# Nanobody mutations against a DUF1566 domain-containing protein

The target is a DUF1566 domain-containing protein from Betaproteobacteria.

Target sequence: MSTRAQWESENLKSGEIYAGLILGKNGPDHHLILLPGEAENLTFAQANEWAKEAGGELPSRREQSLLFANCKDQFQPRWYWSSEQHAANGSCAWMQDFDDGDQNNSHKGGEFRARAVRRVTI

Starting nanobody, numbered sequentially along its chain: QWQLVESGGGLVQAGGSLRLSCTASGFTGILYRMGWYRQTAGNEREWVAFIFKHGDKSYADSVKGRFTISRDNAKNTVYLQMNSLKPEDTAVYYCAANGRGMEEESWGQGTPVTVSS

Backbone model:
Amino acid sequence: MSTRAQWESENLKSGEIYAGLILGKNGPDHHLILLPGEAENLTFAQANEWAKEAGGELPSRREQSLLFANCKDQFQPRWYWSSEQHAANGSCAWMQDFDDGDQNNSHKGGEFRARAVRRVTI
Amino acid sequence: QWQLVESGGGLVQAGGSLRLSCTASGFTGILYRMGWYRQTAGNEREWVAFIFKHGDKSYADSVKGRFTISRDNAKNTVYLQMNSLKPEDTAVYYCAANGRGMEEESWGQGTPVTVSS
Repeated sequence: MSTRAQWESENLKSGEIYAGLILGKNGPDHHLILLPGEAENLTFAQANEWAKEAGGELPSRREQSLLFANCKDQFQPRWYWSSEQHAANGSCAWMQDFDDGDQNNSHKGGEFRARAVRRVTI
Repeated sequence: QWQLVESGGGLVQAGGSLRLSCTASGFTGILYRMGWYRQTAGNEREWVAFIFKHGDKSYADSVKGRFTISRDNAKNTVYLQMNSLKPEDTAVYYCAANGRGMEEESWGQGTPVTVSS
């Protein structure tokens, strides 16, 4: 059994998928774990609430890039909310298109898909 | 330099229709998100609708079922079909767009729409 396979058997719950390592820029590194399930037609606030109820959080934009690289087959080719609000325009939040990996922002009242992640700090 | 150019605004009776257009003149490539805001005097701009390059769309509740957003990627043009217009839809309509990963939006100069009762 590979070192990764052993780590996964010890750290993943049923239906979870290991997405890889996020290197910290001003803090610790973490392992990123994709939780099972998704929701659609959610506003930004609803997506954050749904993710917490699923036992995790919405991914950051950096985490969405890693999910696109390693877990694309686990997503529809559609826009998914990230956790990040737009810095200059508080009415908008960031999201990623899992068709081509584009990232952009939309009004928080728009309805898009969501998936949840959890993090294991190193 | 490129700019957003709106057209199609005007005066219309309640219950009527208007079609707004906005073209990214001088832009090369594809604008990833295009859409519309509107503004009445003394208020902040209100989001109306966005459309993304692959056709995903979203609408403010106040316009759902009455307004339809569409785009022509080859022309970098976004359209807003406004049906069943109400006096409350009276506003200056602004086109807004941004490119891939851009934090800053580009805005048009606005096109006035007046809906009379």

All structures and binding effects described here are computed, and none is measured.

## Round 1: Arg33Lys and Ser58Arg

Q: Binder Arg33 in CDR1 hydrogen-bonds to target Asn105, and binder Ser58 in CDR2 touches target Phe112. What do Arg33Lys and Ser58Arg do?

A: The modelled interaction gets weaker, so the starting design remains the reference, the best so far. Lys33 keeps the bonds and Arg58 reaches target Glu111, but binder Asn98 and Gly99 lose hydrogen bonds to target Asn104, which may outweigh the gain.

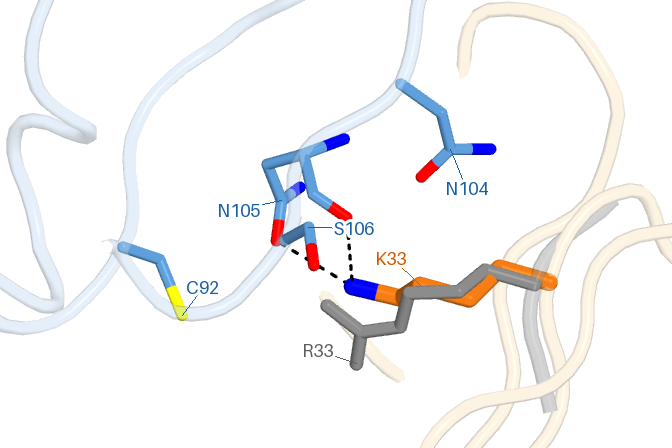
Arg33Lys near target Asn104, Asn105 and Ser106, with the old side chain gray, the new one orange and target residues blue. Each close-up shows one of several predicted models, with close polar atoms joined by dashes; the description keeps to bonds found in a majority of the models.

## Round 2: Phe52Asp

Q: Binder Phe52 in CDR2 rests against target Trp79, Met95, Ser106 and Phe112. How does Phe52Asp fare?

A: It is predicted to improve binding and becomes the reference. Asp52 touches only Trp79, but the nanobody shifts, and its Tyr32 gains contacts with target Trp79 and Asn104 and a hydrogen bond to Asp102. Removing the bulky ring may allow a better overall fit.

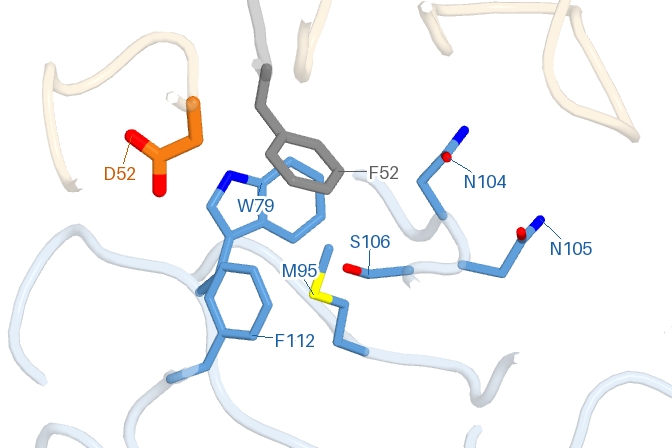
Phe52Asp beside target Trp79, Met95, Ser106 and Phe112.

## Round 3: Asp52Leu

Q: Binder Asp52 touches target Trp79. What happens with the nonpolar Asp52Leu?

A: The mutation is predicted to be tolerated, without gain, so Asp52 stays. The nanobody shifts again: Leu52 reaches target Trp79, Met95 and Asn104, while binder Tyr32 leaves target Trp79 and Asp102. These changes may cancel, and a charge at 52 appears unnecessary.

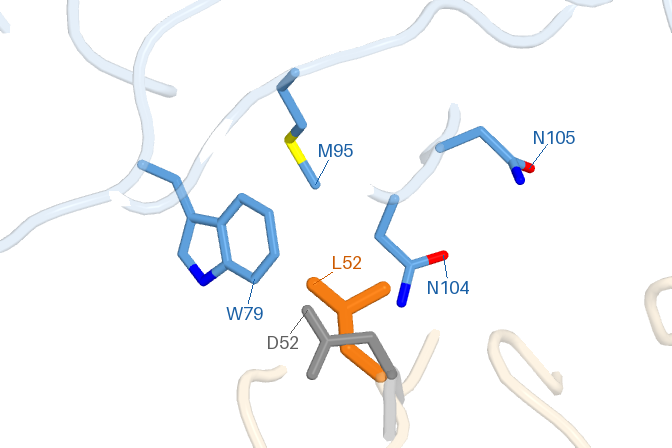
Asp52Leu near target Trp79 and Met95, with the old binder overlaid on the new pose.

## Round 4: Arg33Tyr and Asn98Ile

Q: Binder Arg33 contacts target Met95 and hydrogen-bonds along Asn104 to Ser106; binder Asn98 in CDR3 bonds to Asn104 and Asn105. What follows from Arg33Tyr with Asn98Ile?

A: Predicted binding is about the same, and the reference stands. The hydrogen bonds disappear, but Tyr33 still lies against Met95 and Ser106, and Ile98 against Asn104. Nonpolar packing may compensate for the lost bonds.

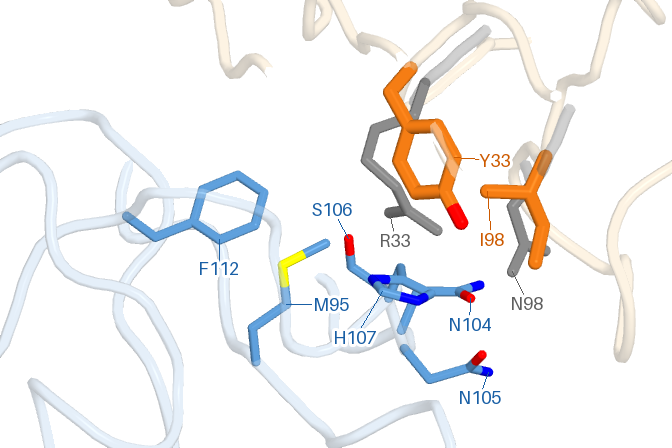
Arg33Tyr and Asn98Ile near target Met95, Asn104 and Ser106.

## Round 5: Gly99Lys and Glu103Ala

Q: In CDR3, the Gly99 backbone bonds to target Asn104, and the Glu103 backbone to target His86 and Asn105. What do Gly99Lys and Glu103Ala change?

A: The pair is predicted to be very damaging and is dropped. No reliable bound arrangement emerges. Replacing glycine could disturb the loop's shape, though neither mutation is tested alone.

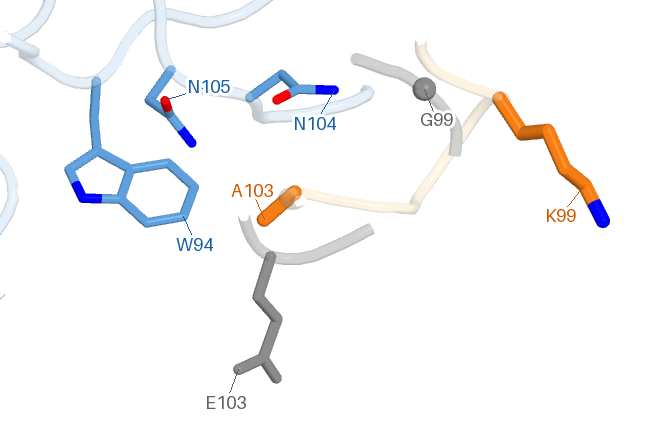
Gly99Lys and Glu103Ala with target Trp94, Asn104 and Asn105.

## Round 6: Asp56Leu

Q: Binder Asp56 in CDR2 forms a salt bridge with target Arg78. What is the effect of Asp56Leu?

A: The variant is a far poorer predicted binder, so Asp56 stays. Its placement on the target is uncertain, plausibly because leucine cannot pair with the arginine's positive charge.

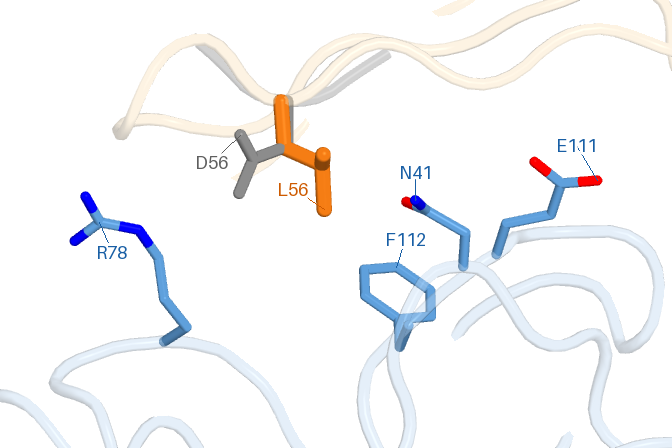
Asp56Leu with target Arg78, Glu111 and Phe112.

## Round 7: His54Gln and Arg100Phe

Q: His54 in CDR2 touches target Arg78 and Asp99 and hydrogen-bonds to Asp97; Arg100 in CDR3 forms salt bridges with target Asp100 and Asp102. How do His54Gln and Arg100Phe fare?

A: They are predicted to impair binding greatly and are discarded. The complex cannot be modelled reliably. Both mutations alter partners of an acidic target stretch, so either could be responsible.

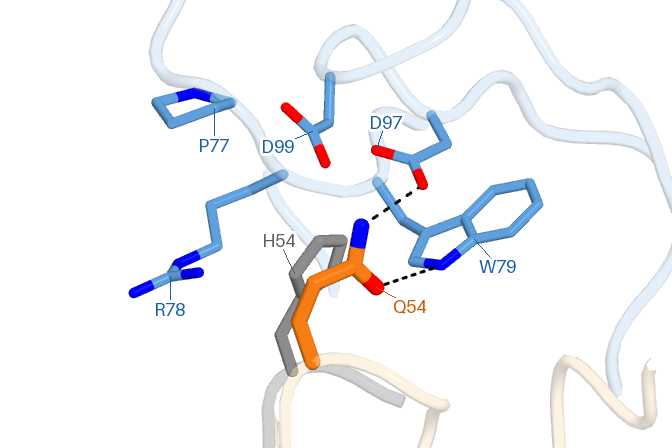
His54Gln near target Arg78, Asp97 and Asp99.

## Round 8: Asn98Tyr

Q: Binder Asn98 hydrogen-bonds to target Asn104 and Asn105. What does Asn98Tyr do?

A: The variant is predicted to bind more weakly, and Asn98 is kept. Tyr98 touches Asn104 without those bonds, and binder Arg33 loses its hold on target Met95 and Asn104. Isoleucine also lacks the bonds in the tolerated pair of round 4, so the ring's bulk may be the problem.

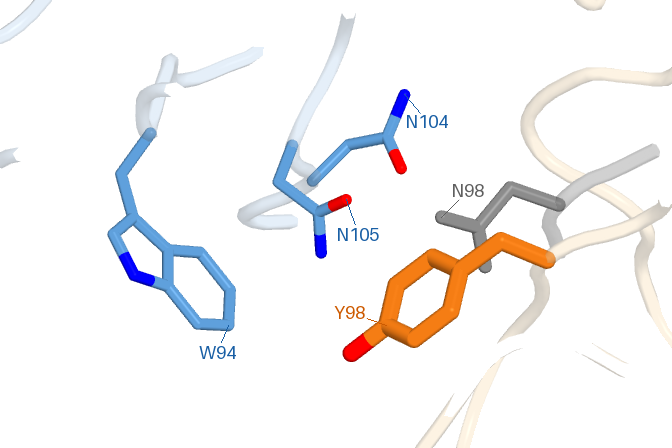
Asn98Tyr beside target Trp94, Asn104 and Asn105.

## Round 9: Tyr32Leu and Ser58Gly

Q: Tyr32 in CDR1 contacts target Trp79, Asp102 and Asn104; binder Ser58 touches target Gly110 and bonds to the Glu111 backbone. What comes of Tyr32Leu with Ser58Gly?

A: The modelled interaction gets much weaker, leaving the reference unchanged. Leu32 keeps the packing but lacks tyrosine's hydrogen bond to Asp102, and Gly58 makes no lasting contact. Losing both hydroxyl groups may be the cause.

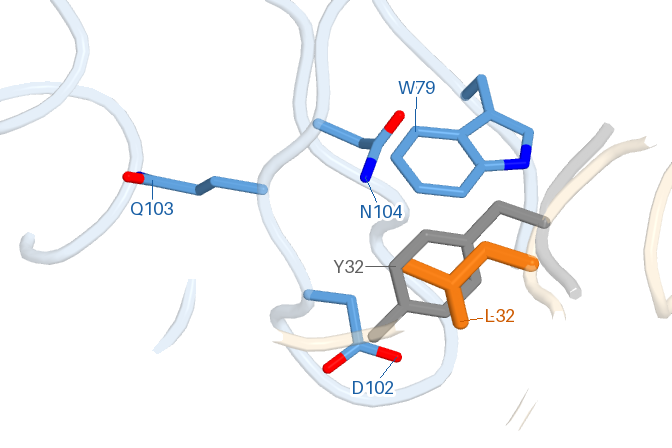
Tyr32Leu against target Trp79, Asp102 and Asn104.

## Round 10: His54Asp

Q: Binder His54 sits against target Arg78, Asp97 and Asp99. How does His54Asp affect the design?

A: It is predicted to be severely damaging and is not kept. No dependable pose is found. A negative charge beside the target's aspartates would probably be repelled, despite the nearby arginine.

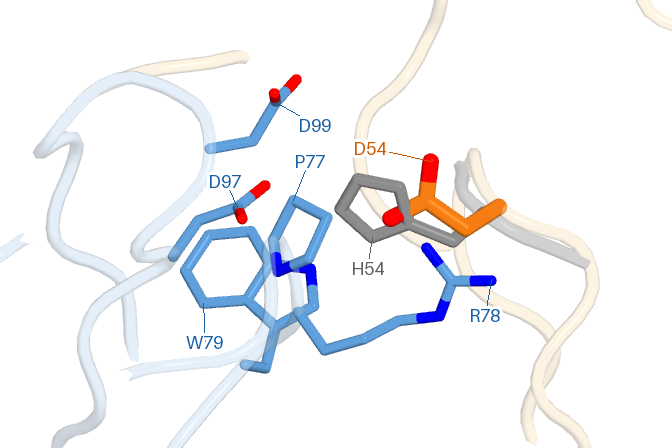
His54Asp overlaid on the earlier pose, near target Arg78, Asp97 and Asp99.

## Round 11: Tyr32Lys and Ser58Thr

Q: Binder Tyr32 bonds to target Asp102, and binder Ser58 to the backbone of target Glu111. What about Tyr32Lys with Ser58Thr?

A: Predicted binding falls sharply, and the reference holds. Lysine could in principle pair with Asp102, and threonine retains a hydroxyl, but without a trustworthy pose the loss is unexplained.

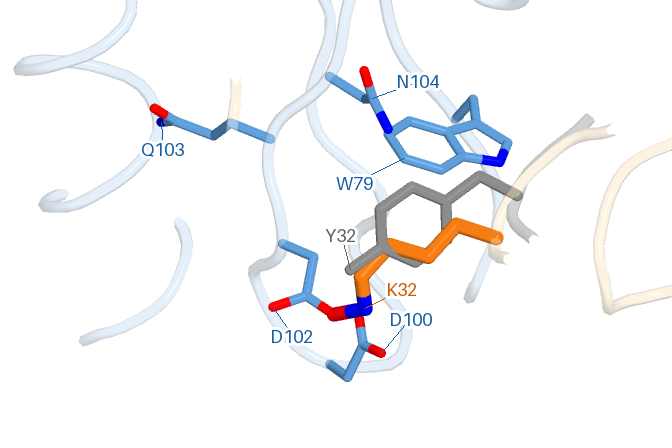
Tyr32Lys with target Trp79, Asp100 and Asp102.

## Round 12: Asp56Phe

Q: Binder Asp56 pairs with target Arg78. What does the aromatic Asp56Phe do?

A: This variant is predicted to bind far more weakly and is set aside. As with leucine, no clear binding position emerges. Rings can stack on arginine, yet both results suggest that the salt bridge matters here.

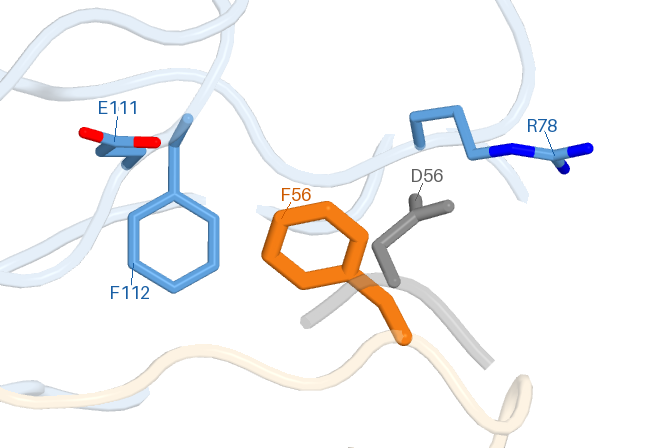
Asp56Phe near target Arg78, Glu111 and Phe112.

## Round 13: Ser58Arg and Arg100Leu

Q: Binder Ser58 meets target Gly110 and Glu111, while binder Arg100 pairs with target Asp100 and Asp102. How do Ser58Arg and Arg100Leu fare?

A: They make a much poorer predicted binder and are dropped. The bound geometry is unresolved. Leucine cannot form salt bridges and Arg58 may crowd the target loop, but these effects cannot be separated.

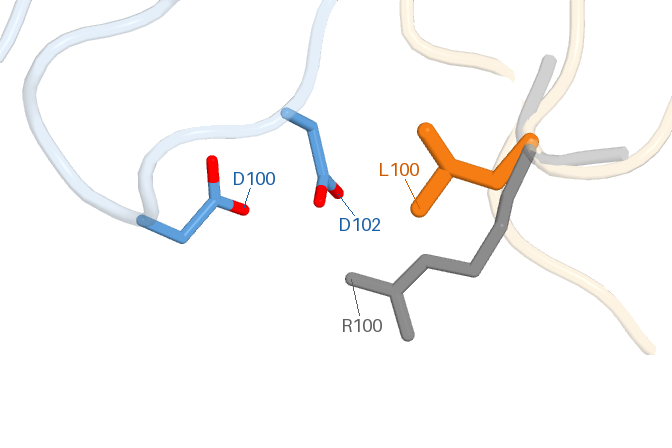
Arg100Leu overlaid on the earlier pose, beside target Asp100 and Asp102.

## Round 14: Asp52Val and Met102Gln

Q: Binder Asp52 touches target Trp79, and Met102 in CDR3 grazes target Asn104. What follows from Asp52Val with Met102Gln?

A: The pair is predicted to impair binding severely, so neither is kept. Val52 still meets Trp79, and Gln102 brushes target Trp94 and Asn105. The cost may be indirect: binder Arg33 loses target Met95 and Asn104, and binder His54 loses target Arg78.

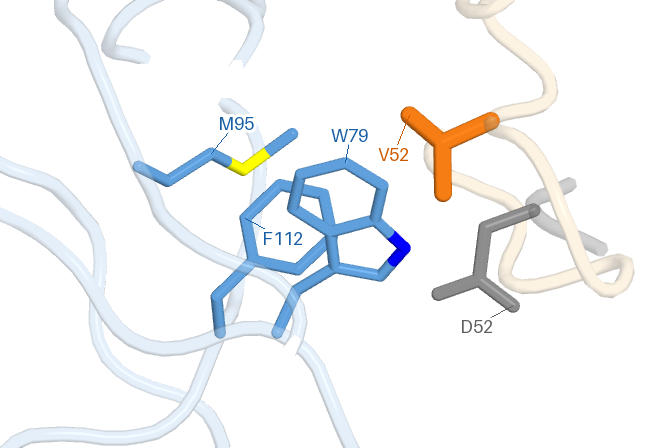
Asp52Val beside target Trp79, Met95 and Phe112.

## Round 15: Tyr32Asp

Q: Binder Tyr32 lies against target Trp79 and Asn104 and bonds to Asp102. What does Tyr32Asp change?

A: The mutation is predicted to be tolerated but no better, so Tyr32 stays. Asp32 keeps the Trp79 contact and hydrogen-bonds to Asn104, perhaps offsetting repulsion from nearby Asp102.

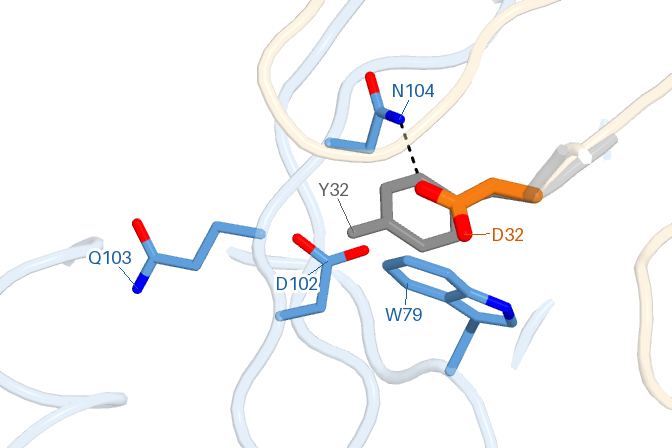
Tyr32Asp with target Trp79, Asp102 and Asn104.

## Round 16: Arg33Pro and His54Arg

Q: Binder Arg33 contacts target Met95 and Asn104 to Ser106, and binder His54 bonds to target Asp97. What do Arg33Pro and His54Arg do?

A: The modelled interaction gets far weaker, and the reference remains. No convincing complex results. Proline may distort CDR1, or the longer Arg54 may clash with target Arg78.

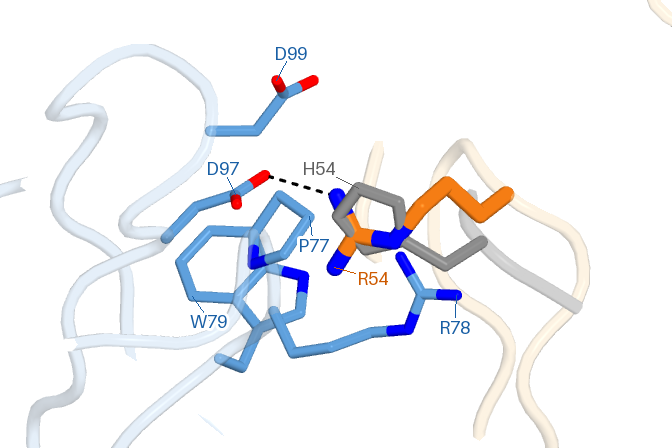
His54Arg near target Arg78, Asp97 and Asp99.

## Round 17: Met102Leu and Glu103Asp

Q: Binder Met102 lightly touches target Asn104, and the backbone of binder Glu103 bonds to target His86 and Asn105. How do Met102Leu and Glu103Asp fare?

A: Together they are predicted to be advantageous, and both enter the reference. Asp103 keeps the bonds, while the Leu102 backbone bonds to Asn104 as binder Gly99 lets go. Binder Tyr37 also gains contact with target His107. The pair may seat CDR3 more favorably.

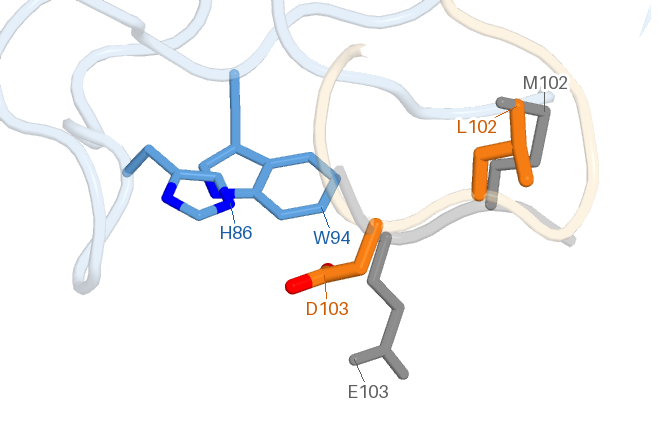
Met102Leu and Glu103Asp with target His86 and Trp94.

## Round 18: Arg33Phe and Lys53Glu

Q: Binder Arg33 touches target Met95 and Ser106 and bonds to Asn104 and Asn105; Lys53 in CDR2 forms salt bridges with target Asp97 and Asp100. What comes of Arg33Phe with Lys53Glu?

A: The variant is predicted to bind more tightly and becomes the reference. Phe33 nestles among target Trp79, Met95, Phe112 and Asn104 to Ser106. Glu53 hydrogen-bonds to Trp79, and binder Gly99 regains its bond. Aromatic packing may outweigh the lost salt bridges and Glu53's closeness to negative Asp97, though neither mutation is isolated.

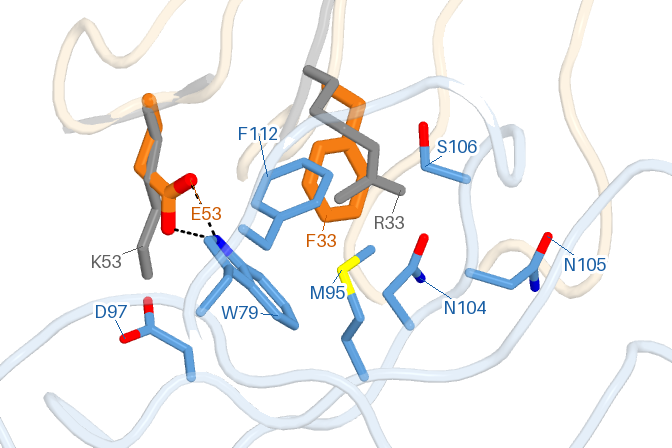
Arg33Phe and Lys53Glu among target Trp79, Met95, Asp97 and Phe112.

## Round 19: Tyr32Ser

Q: Binder Tyr32 still contacts target Trp79, Asp102 and Asn104. What is the effect of Tyr32Ser?

A: It gives a poorer predicted binder, so tyrosine is retained. Ser32 touches only Trp79, and binder Phe33 and Leu102 also lose contacts with Asn104. Serine may be too short to reach that residue, which the tolerated aspartate does reach.

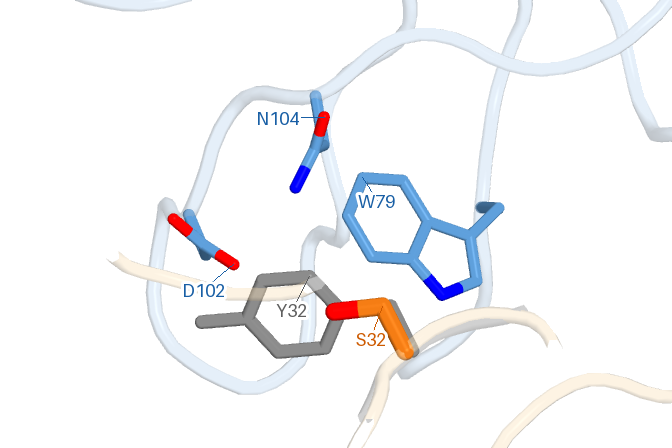
Tyr32Ser near target Trp79, Asp102 and Asn104.

## The design with Arg33Phe, Phe52Asp, Lys53Glu, Met102Leu and Glu103Asp

The best design overall is the reference from round 18, a far better predicted binder than the start, with a confidently modelled interface.

Final sequence: QWQLVESGGGLVQAGGSLRLSCTASGFTGILYFMGWYRQTAGNEREWVAFIDEHGDKSYADSVKGRFTISRDNAKNTVYLQMNSLKPEDTAVYYCAANGRGLDEESWGQGTPVTVSS

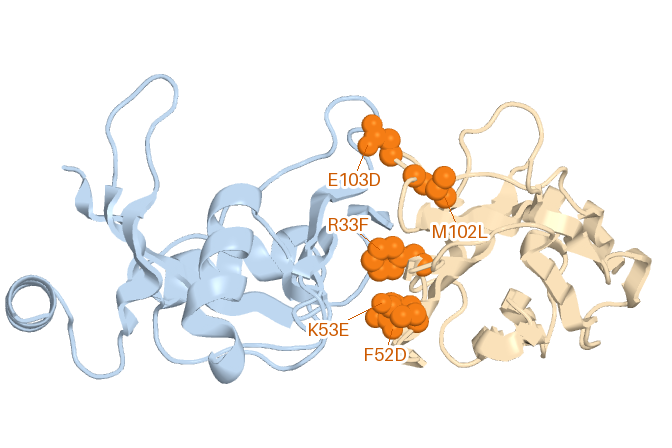
The whole final complex, with the target pale blue, the binder pale orange and side chains that differ from the start as orange spheres.

## What this target wants from a binder

The predictions favor packing around target Trp79, Met95 and Phe112, supplied best by binder Phe33 in combination with Glu53. At binder position 52, aspartate or leucine is preferred to phenylalanine. Position 32 suits tyrosine or aspartate, which reach both Trp79 and Asn104 on the target.

Around that center, they favor polar partners: binder Asp56 for target Arg78, His54 for target Asp97, and a compact Asn98 for target Asn104 and Asn105. Binder Ser58 beside target Glu111 and Arg100 opposite target Asp102 also look useful, though that evidence comes from paired mutations. CDR3 does best with Gly99, Leu102 and Asp103, which bond to the target through their backbones.

The predictions argue against hydrophobic residues at binder position 56, aspartate at 54, tyrosine at 98 and serine at 32, and less directly against replacing Ser58, Gly99 or Arg100.